Target, isochorismatase: MSQGKLIYDIADFYAEIAAILRITTEELAEFESPQEAGVDSVRLLTLSEKWRKRGIDVSFMELAERPGFTAWWELLSARMPVTECEHP

Starting binder, a nanobody (VHH) of 118 residues: QVQLQESGGGLVQPGGSLRLSCAASGSTFSIDSMGWYRQVPGKERELVATINIGGITFFADSARGRFTISRGNAKNTVYLQMNNLKPEDTAVYYCWSLEIGGYWTVTWGQGTQVTVSS

Computed backbone of the complex, before any changes:
């Protein structure tokens, strides 16, 4: 069983993006898009790797081609695995 | 409009080397990143390597340790040095670029075939 939440939700999504940008989630909410917030190629790659490690198979290019937080969340939601934590 | 010119593909024996080049022209914004994807027929495109304007690189696990990526002096040309090539590296290699301005703009090259076979 993981140390974190049983389900990765939209709050986790925004928190992860804010952490990569080294800002608060309140500050992140002031921006309309990841581009506006300052996400660049390094941050895109880092985020895609973190999400892939969670089993959310999204690529750098898929994120780069989608200009918005909503589109990113929709992509991630469609790729989420079943609950990671199962009783043996 | 960014246009990408790829070169350097070809046929090589296992264990050999190839150097791919890609030159971008027509950019109206600074090109943040350039790199390569590859596609084996019947499979989805796979990231191979990227390099940003600051020189930070990323490699897929399959390429790490065997490939290197660099940018030319004007940062609009990218090179992929591929060493110790394996039959599994056979694919069409696509150069790509990412401009960051008012939008993220991704541009793809036409692709260059790399074939690793005896």
């Amino acid at each position: 069983m993981s140390q974190g939440k049983l389900i990765y939700d939209i709050a986790d999504f925004y928190a992860e993006i804010a952490a990569i940008l080294r800002i608060t989630t309140e500050e992140l909410a002031e921006f309309e898009s990841p581009q506006e917030a300052g996400v660049d190629s390094v941050r895109l790659l880092t985020l895609s790797e973190k999400w892939r490690k969670r089993g959310i198979d999204v690529s750098f290019m898929e994120l780069a081609e989608r200009p918005g937080f909503t589109a990113w969340w929709e992509l991630l939601s469609a790729r989420m695995p079943v609950t990671e934590c199962e009783h043996p | 409009q960014v246009q990408l010119q790829e070169s350097g593909g070809g046929l090589v024996q296992p264990g050999g080397s190839l150097r791919l080049s890609c030159a971008a022209s027509g950019s109206t914004f600074s090109i943040d990143s350039m790199g390569w994807y590859r596609q084996v027929p019947g499979k989805e495109r796979e990231l191979v390597a990227t390099i940003n304007i600051g020189g930070i690189t990323f490699f897929a696990d399959s390429a790490r340790g065997r490939f290197t990526i660099s940018r030319g002096n004007a940062k609009n040309t990218v090179y992929l040095q591929m060493n110790n090539l394996k039959p599994e590296d056979t694919a069409v290699y696509y150069c790509w670029s990412l401009e960051i301005g008012g939008y993220w703009t991704v541009t793809w090259g036409q692709g260059t075939q790399v074939t690793v076979s005896s």

The site was a mostly helical patch of the target. Its helices contributed Pro34, Gln35, Ser41, Val42, Leu44, Leu45, Phe60, Met61, Leu63, Ala64, Glu65 and Trp72, and its loops contributed Val39, Asp40 and Ser59. Numbering ran sequentially along each chain, without an antibody scheme.

The effect of each substitution was inferred from predictions, so structures and outcomes alike were computed rather than measured. Each mutant was made from the best design so far, the incumbent, and compared with it. The first incumbent was the starting nanobody, which could not be placed on the target with confidence.

## Mutant 1: position 56

Changing isoleucine 56 to valine, in CDR2, made no appreciable difference in silico. The substitution removed one carbon while keeping a branched, nonpolar side chain. Neither design had a reliable pose, and isoleucine stayed.

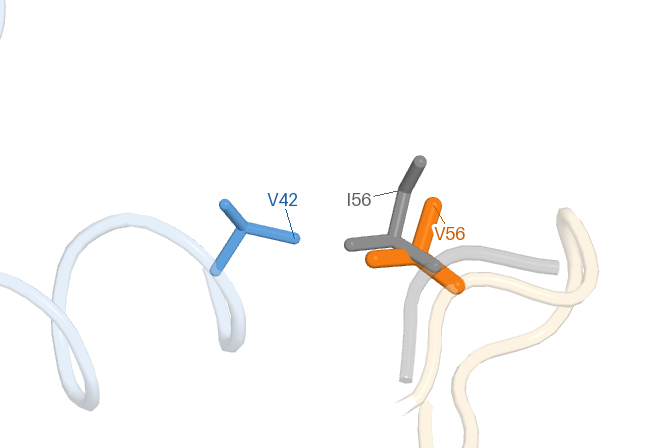
Isoleucine 56 to valine near target Val42, with the old side chain in gray, the new one in orange and target residues in blue. In every panel, a dashed line is a polar contact in that particular model; only those that persist from model to model count as bonds in the text.

## Mutant 2: position 106

With valine 106 to lysine, in CDR3, the mutant underperformed the incumbent. A compact hydrophobic residue had become long, flexible and positively charged, but with the binder's placement uncertain, no contact could explain the decline. Valine was kept.

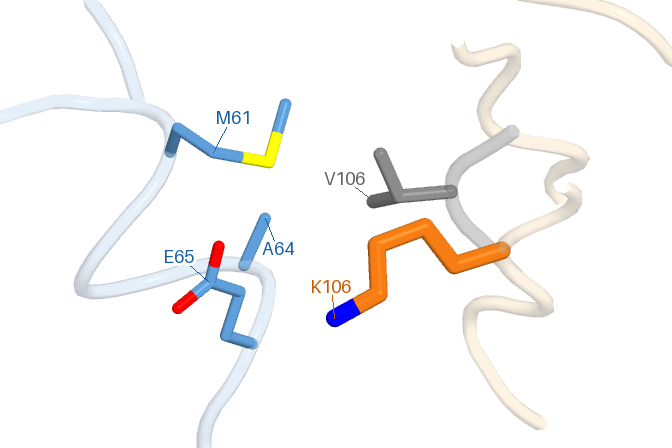
Valine 106 to lysine, with target Met61, Ala64 and Glu65.

## Mutant 3: position 32

Aspartate 32 to asparagine, in CDR1, underperformed in silico and was dropped. The amide preserved the side chain's size while removing its negative charge. No trustworthy pose showed whether that charge had a partner.

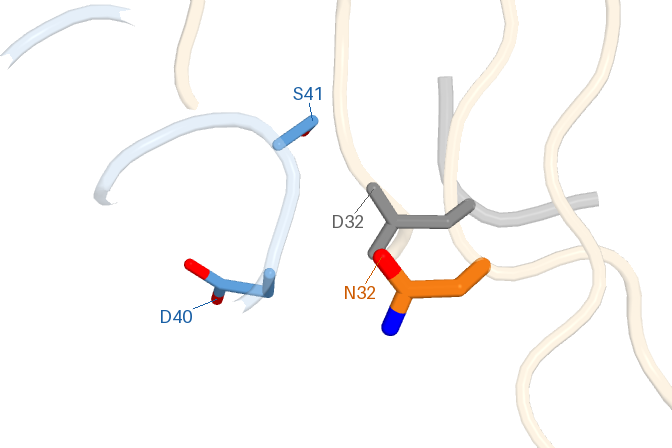
Aspartate 32 to asparagine beside target Asp40 and Ser41.

## Mutant 4: position 98

The CDR3 mutant carrying leucine 98 to serine underperformed the starting design. Serine offered a small polar group in place of leucine's hydrophobic bulk, though neither model was reliable enough to reveal lost packing. Leucine remained.

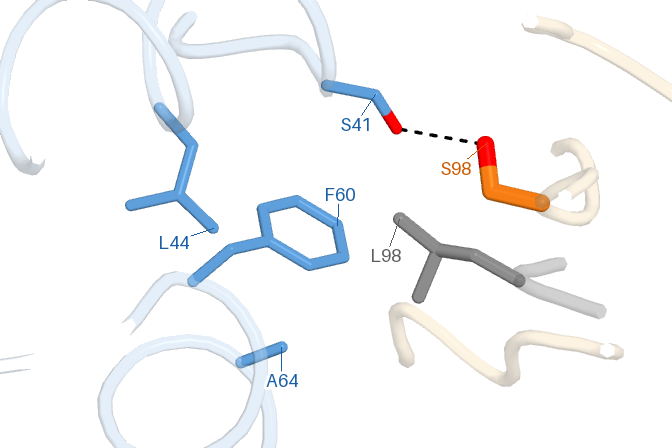
Leucine 98 to serine, shown with target Ser41, Leu44, Phe60 and Ala64.

## Mutant 5: position 58

Phenylalanine 58 to tryptophan, in CDR2, performed about as well as the incumbent. Enlarging the aromatic ring system left the binder's position unresolved, and the substitution was not carried forward.

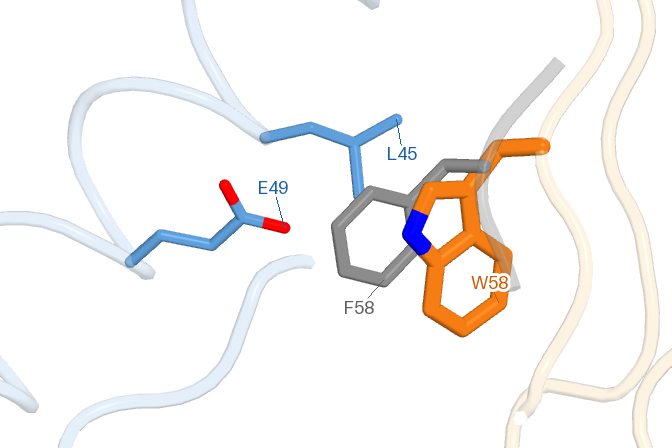
Phenylalanine 58 to tryptophan near target Leu45 and Glu49.

## Mutant 6: position 32

Substituting aspartate 32 to tryptophan gave a mutant that underperformed in silico. There was still no dependable interface to inspect. A similarly sized amide and a bulky ring had now both fallen short, hinting that the acidic group mattered. Aspartate stayed.

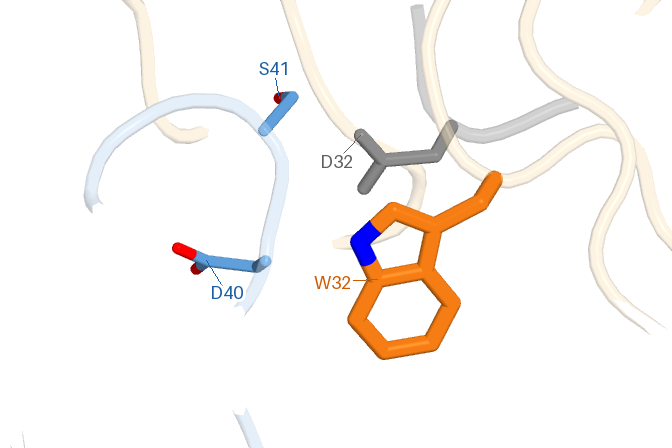
Aspartate 32 to tryptophan, with Asp40 and Ser41 of the target.

## Mutant 7: position 106

Valine 106 to tyrosine underperformed and was set aside. Tyrosine and lysine were both larger and more polar than valine, so the position may have suited a compact nonpolar residue. The uncertain poses could not confirm this.

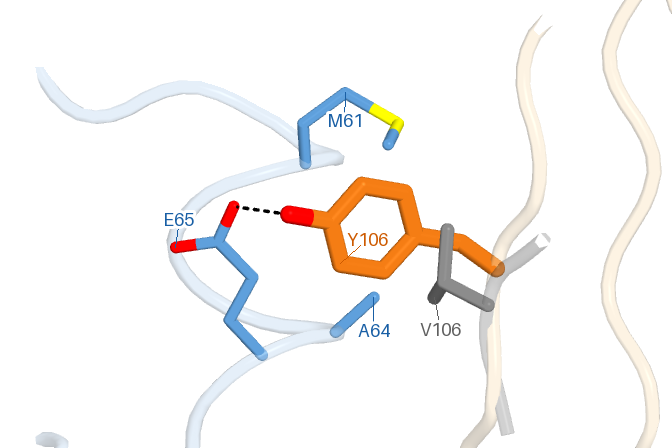
Valine 106 to tyrosine alongside target Met61, Ala64 and Glu65.

## Mutant 8: position 52

After asparagine 52 to arginine, in CDR2, computed performance was essentially unchanged. The added reach and positive charge did not settle the binder on the target, and the starting design remained the incumbent.

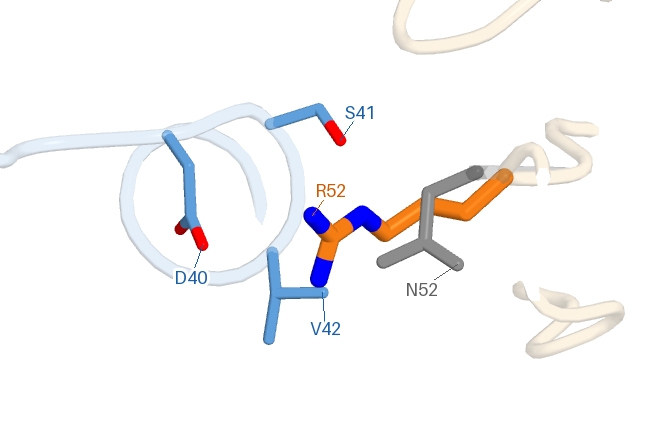
Asparagine 52 to arginine near target Asp40, Ser41 and Val42.

## Mutant 9: position 104

Tryptophan 104 to tyrosine, in CDR3, outperformed the incumbent by a wide margin and replaced it. The previously unplaced binder now had a confident pose. Its Tyr104 lay against the target's Gln35, Leu44, Ala64 and Trp72 and formed a hydrogen bond to the backbone of target Val39.

Tyrosine combines a nonpolar ring with a hydroxyl at its tip, which suits a largely hydrophobic recess with an exposed backbone group. Tryptophan is wider and carries its hydrogen bond donor on the side, so it probably could not meet both needs.

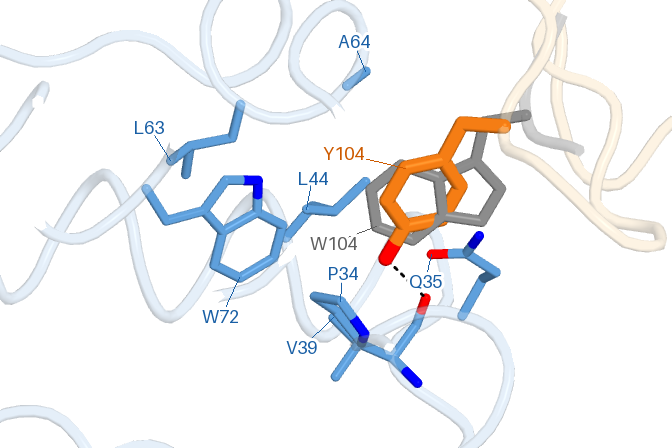
Tryptophan 104 to tyrosine among target Pro34, Gln35, Val39, Leu44, Leu63, Ala64 and Trp72.

## Mutant 10: position 100

The mutant with isoleucine 100 to tyrosine, in CDR3, heavily underperformed the new incumbent and was discarded. Isoleucine had rested against target Asp40, whereas tyrosine lay against target Gln35 and hydrogen bonded to its backbone.

Elsewhere, the backbone of binder Gly102 lost its hydrogen bond to target Gln35, and binder Asp32 was no longer close to the like charge of target Asp40. The large ring seemed to have disturbed the loop's fit, at a cost its new contacts did not repay.

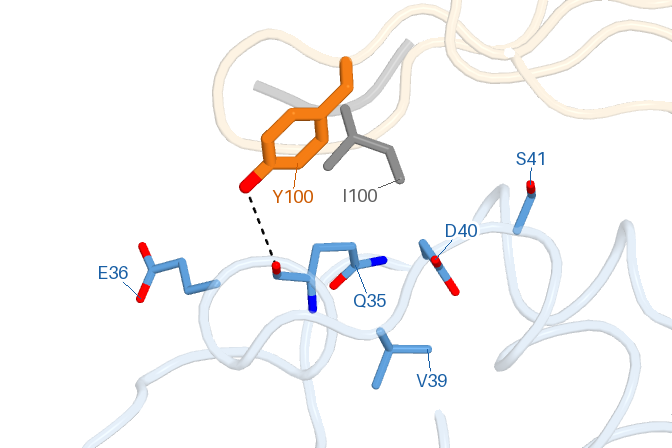
Isoleucine 100 to tyrosine, with target Gln35, Glu36, Val39, Asp40 and Ser41.

## Mutant 11: position 100

Isoleucine 100 to valine underperformed in silico. The shorter side chain gave up the packing against target Asp40 and only grazed target Val39. Together with the tyrosine result, this suggested a need for a medium-sized side chain, long enough to reach Asp40 without displacing the loop. Isoleucine was retained.

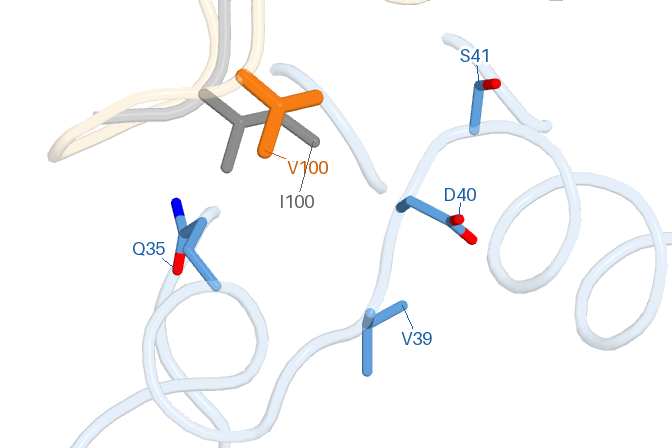
Isoleucine 100 to valine near target Gln35, Val39, Asp40 and Ser41.

## Mutant 12: position 33

Serine 33 to arginine, in CDR1, came out roughly level with the incumbent. Arginine kept serine's hydrogen bond to target Ser41 and added packing against the target's Ser41, Leu45 and Phe60.

However, binder Thr50 lost touch with target Leu45, and binder Ile56 with target Val42. The close pairing of binder Asp32 and target Asp40 also disappeared. The gains and losses apparently cancelled, and serine stayed.

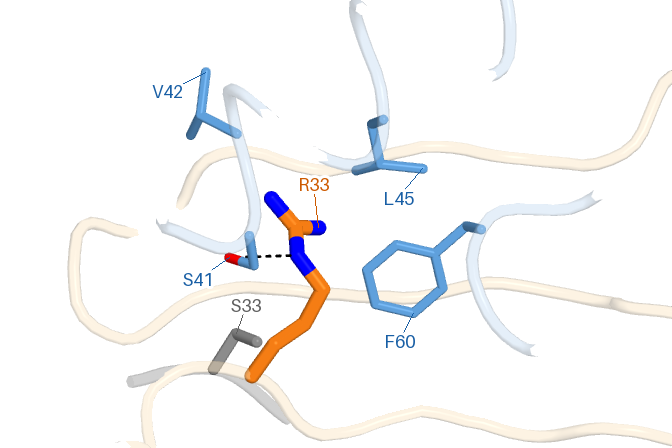
Serine 33 to arginine, with target Ser41, Val42, Leu45 and Phe60.

## Mutant 13: position 98

Changing leucine 98 to glycine produced a mutant that greatly underperformed. Leucine had packed against the target's Ser41 and Phe60, and without it the binder could no longer be placed reliably. Glycine probably left a cavity and may also have loosened CDR3. The substitution was rejected.

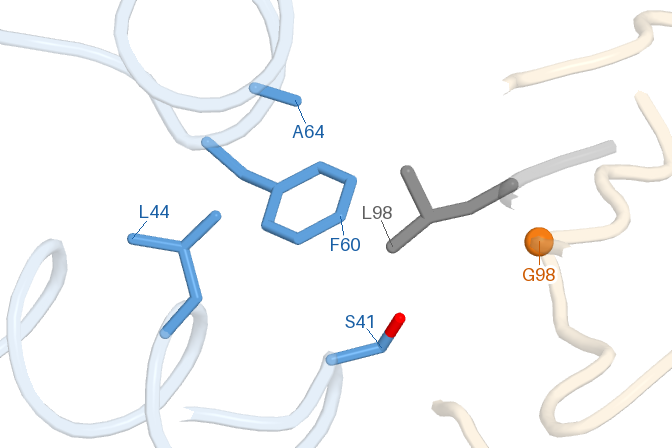
Leucine 98 to glycine beside target Ser41, Leu44, Phe60 and Ala64.

## Mutant 14: position 96

Tryptophan 96 to valine, at the base of CDR3, underperformed by a large margin. The broad indole had covered the target's Phe60 and Met61, whereas the mutant had no dependable pose. Valine was presumably too small to span these two hydrophobic residues, and tryptophan was kept.

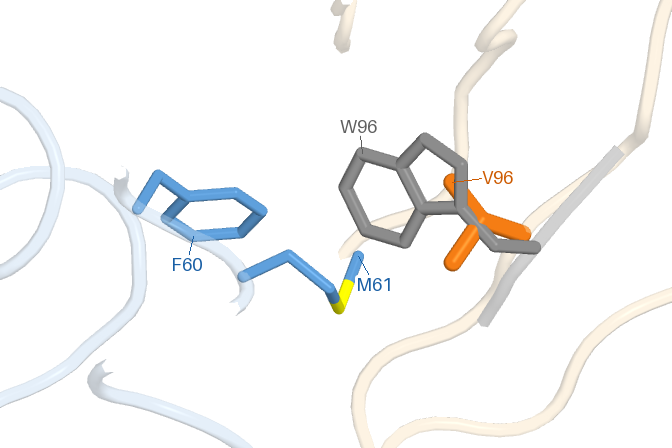
Tryptophan 96 to valine, with the mutant laid onto the earlier design's pose beside target Phe60 and Met61.

## Mutant 15: position 58

In silico, phenylalanine 58 to isoleucine underperformed the incumbent. Phenylalanine had reached both Leu45 and Glu49 of the target, but isoleucine met only Leu45. Since tryptophan had been neutral here, albeit in a design without a settled pose, an aromatic ring's reach may have mattered more than hydrophobicity alone. Phenylalanine stayed.

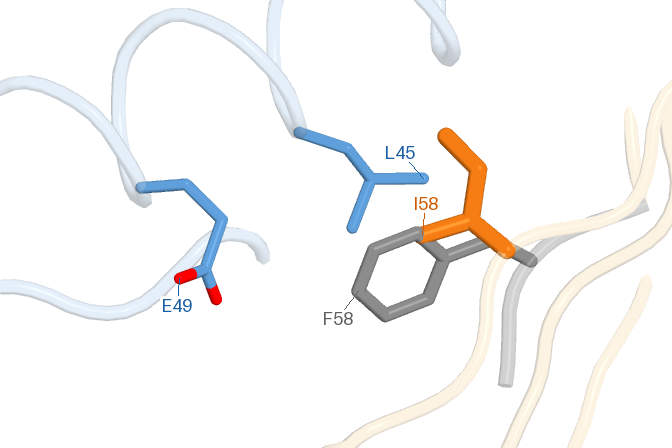
Phenylalanine 58 to isoleucine, shown with target Leu45 and Glu49.

## Mutant 16: position 98

With leucine 98 to valine, the mutant underperformed severely and was dropped. The pose became uncertain, so leucine's contacts with target Ser41 and Phe60 had no clear counterpart. Serine, glycine and valine were all shorter than leucine and all fared worse, suggesting that a nonpolar side chain also needed enough length to fill this space.

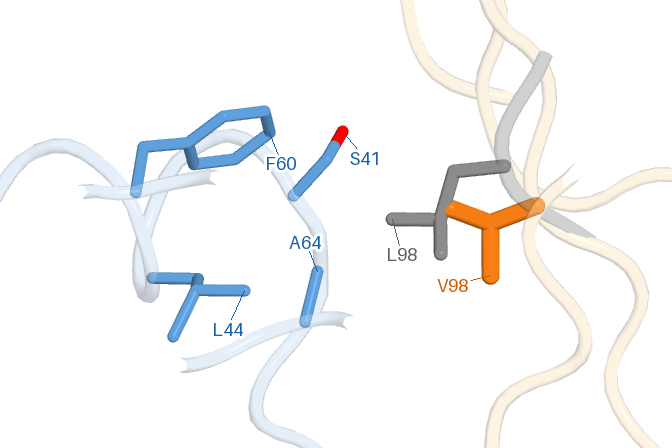
Leucine 98 to valine among target Ser41, Leu44, Phe60 and Ala64.

## Mutant 17: position 50

Threonine 50 to arginine, in CDR2, strongly underperformed in silico. Threonine had sat against target Leu45, while the mutant lacked a credible placement. A long, charged side chain was probably hard to accommodate against this hydrophobic surface. The incumbent kept its threonine.

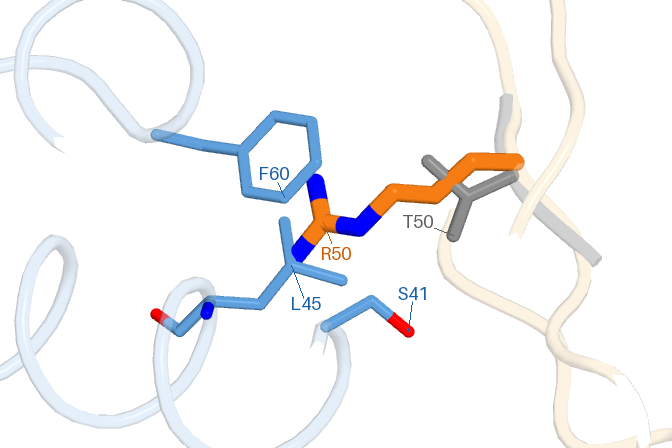
Threonine 50 to arginine, with the mutant laid onto the earlier design's pose near target Ser41, Leu45 and Phe60.

## Mutant 18: position 103

Tyrosine 103 to serine, in CDR3, outperformed the incumbent and took its place. Tyrosine had only brushed target Gln35, and serine made similarly light contact with target Gln35 and Pro67. The neighboring binder residue, Tyr104, gained packing against target Pro67. Removing a bulky ring that did little at the interface may have let the loop settle, although the contacts changed too little to establish this.

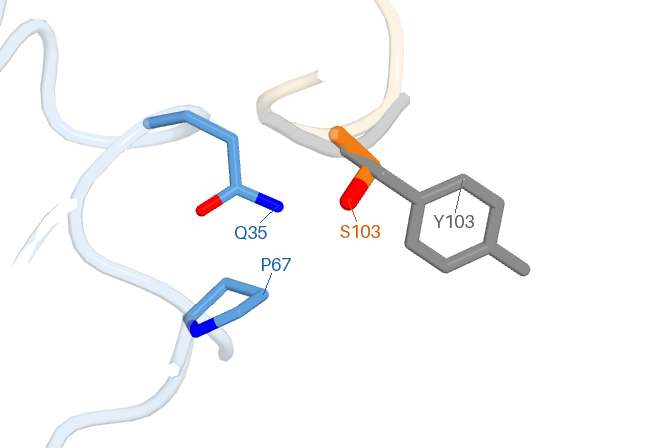
Tyrosine 103 to serine near target Gln35 and Pro67.

## Mutant 19: position 32

The mutant carrying aspartate 32 to glutamate outperformed the incumbent in silico and was adopted. Both acids hydrogen bonded to the side chain and backbone of target Ser41, and both lay near the like charge of target Asp40. Glutamate also packed against Ser41, while binder Tyr104 lost its contact with target Pro67.

The extra methylene may have given a snugger fit while preserving the carboxylate, a strong hydrogen bond acceptor that both asparagine and tryptophan lacked.

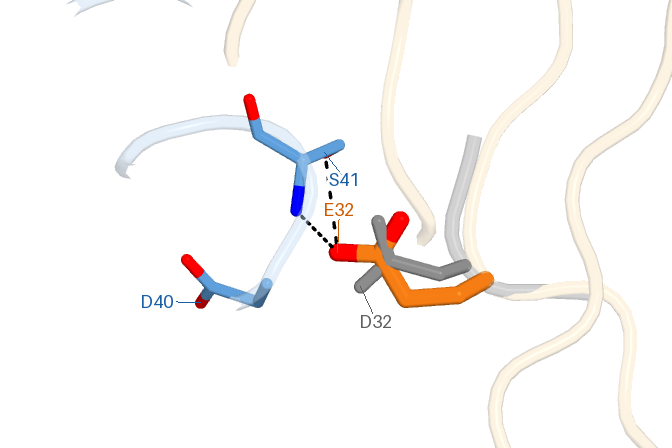
Aspartate 32 to glutamate beside target Asp40 and Ser41.

## What the predictions favored

The best design combined tryptophan 104 to tyrosine, tyrosine 103 to serine and aspartate 32 to glutamate. It far outperformed the starting nanobody in silico and had a confidently predicted interface.

Final sequence: QVQLQESGGGLVQPGGSLRLSCAASGSTFSIESMGWYRQVPGKERELVATINIGGITFFADSARGRFTISRGNAKNTVYLQMNNLKPEDTAVYYCWSLEIGGSYTVTWGQGTQVTVSS

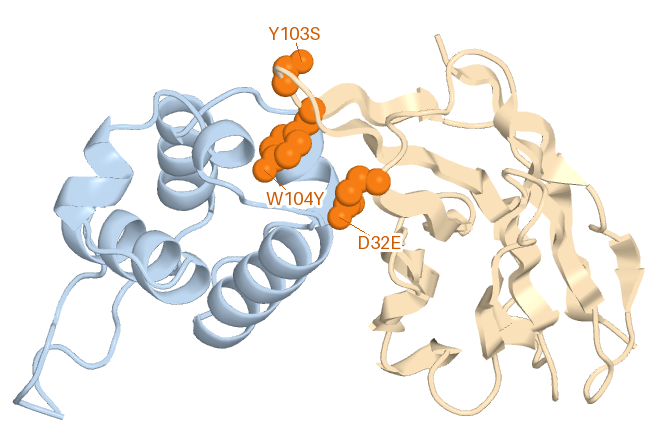
The whole final complex, with the target in pale blue, the binder in pale orange and the side chains that differ from the start as orange spheres.

The predictions favored, above all, tyrosine at binder position 104, with its ring against the target's Pro34, Gln35, Leu44, Ala64 and Trp72 and a hydrogen bond to the Val39 backbone. Beside it, they preferred a small residue at 103.

Hydrophobic coverage made up much of the remaining interface. It called for a broad aromatic at binder position 96 over target Phe60 and Met61, leucine's length at 98 against target Ser41, and isoleucine at 100 against target Asp40. Compact binder Val106 met target Met61, Ala64 and Glu65. In CDR2, Thr50 and aromatic Phe58 covered target Leu45, while Ile56 met target Val42.

For polar contacts, the models favored an acid at binder position 32, preferably glutamate, paired with target Ser41 despite the nearby Asp40. The backbone of binder Gly102 hydrogen bonded to target Gln35. Two framework residues, both untested, also packed on target Met61: Tyr37 hydrogen bonded to its backbone, and Trp108 to target Glu65.

The predictions argued against shrinking binder positions 58, 96, 98 or 100, against neutral replacements at 32, and against bulky or charged additions such as arginine at 50, tyrosine at 100, or lysine or tyrosine at 106. New contacts brought no predicted gain in the mutants that gave up existing packing or hydrogen bonds at other positions to make room for a much larger side chain.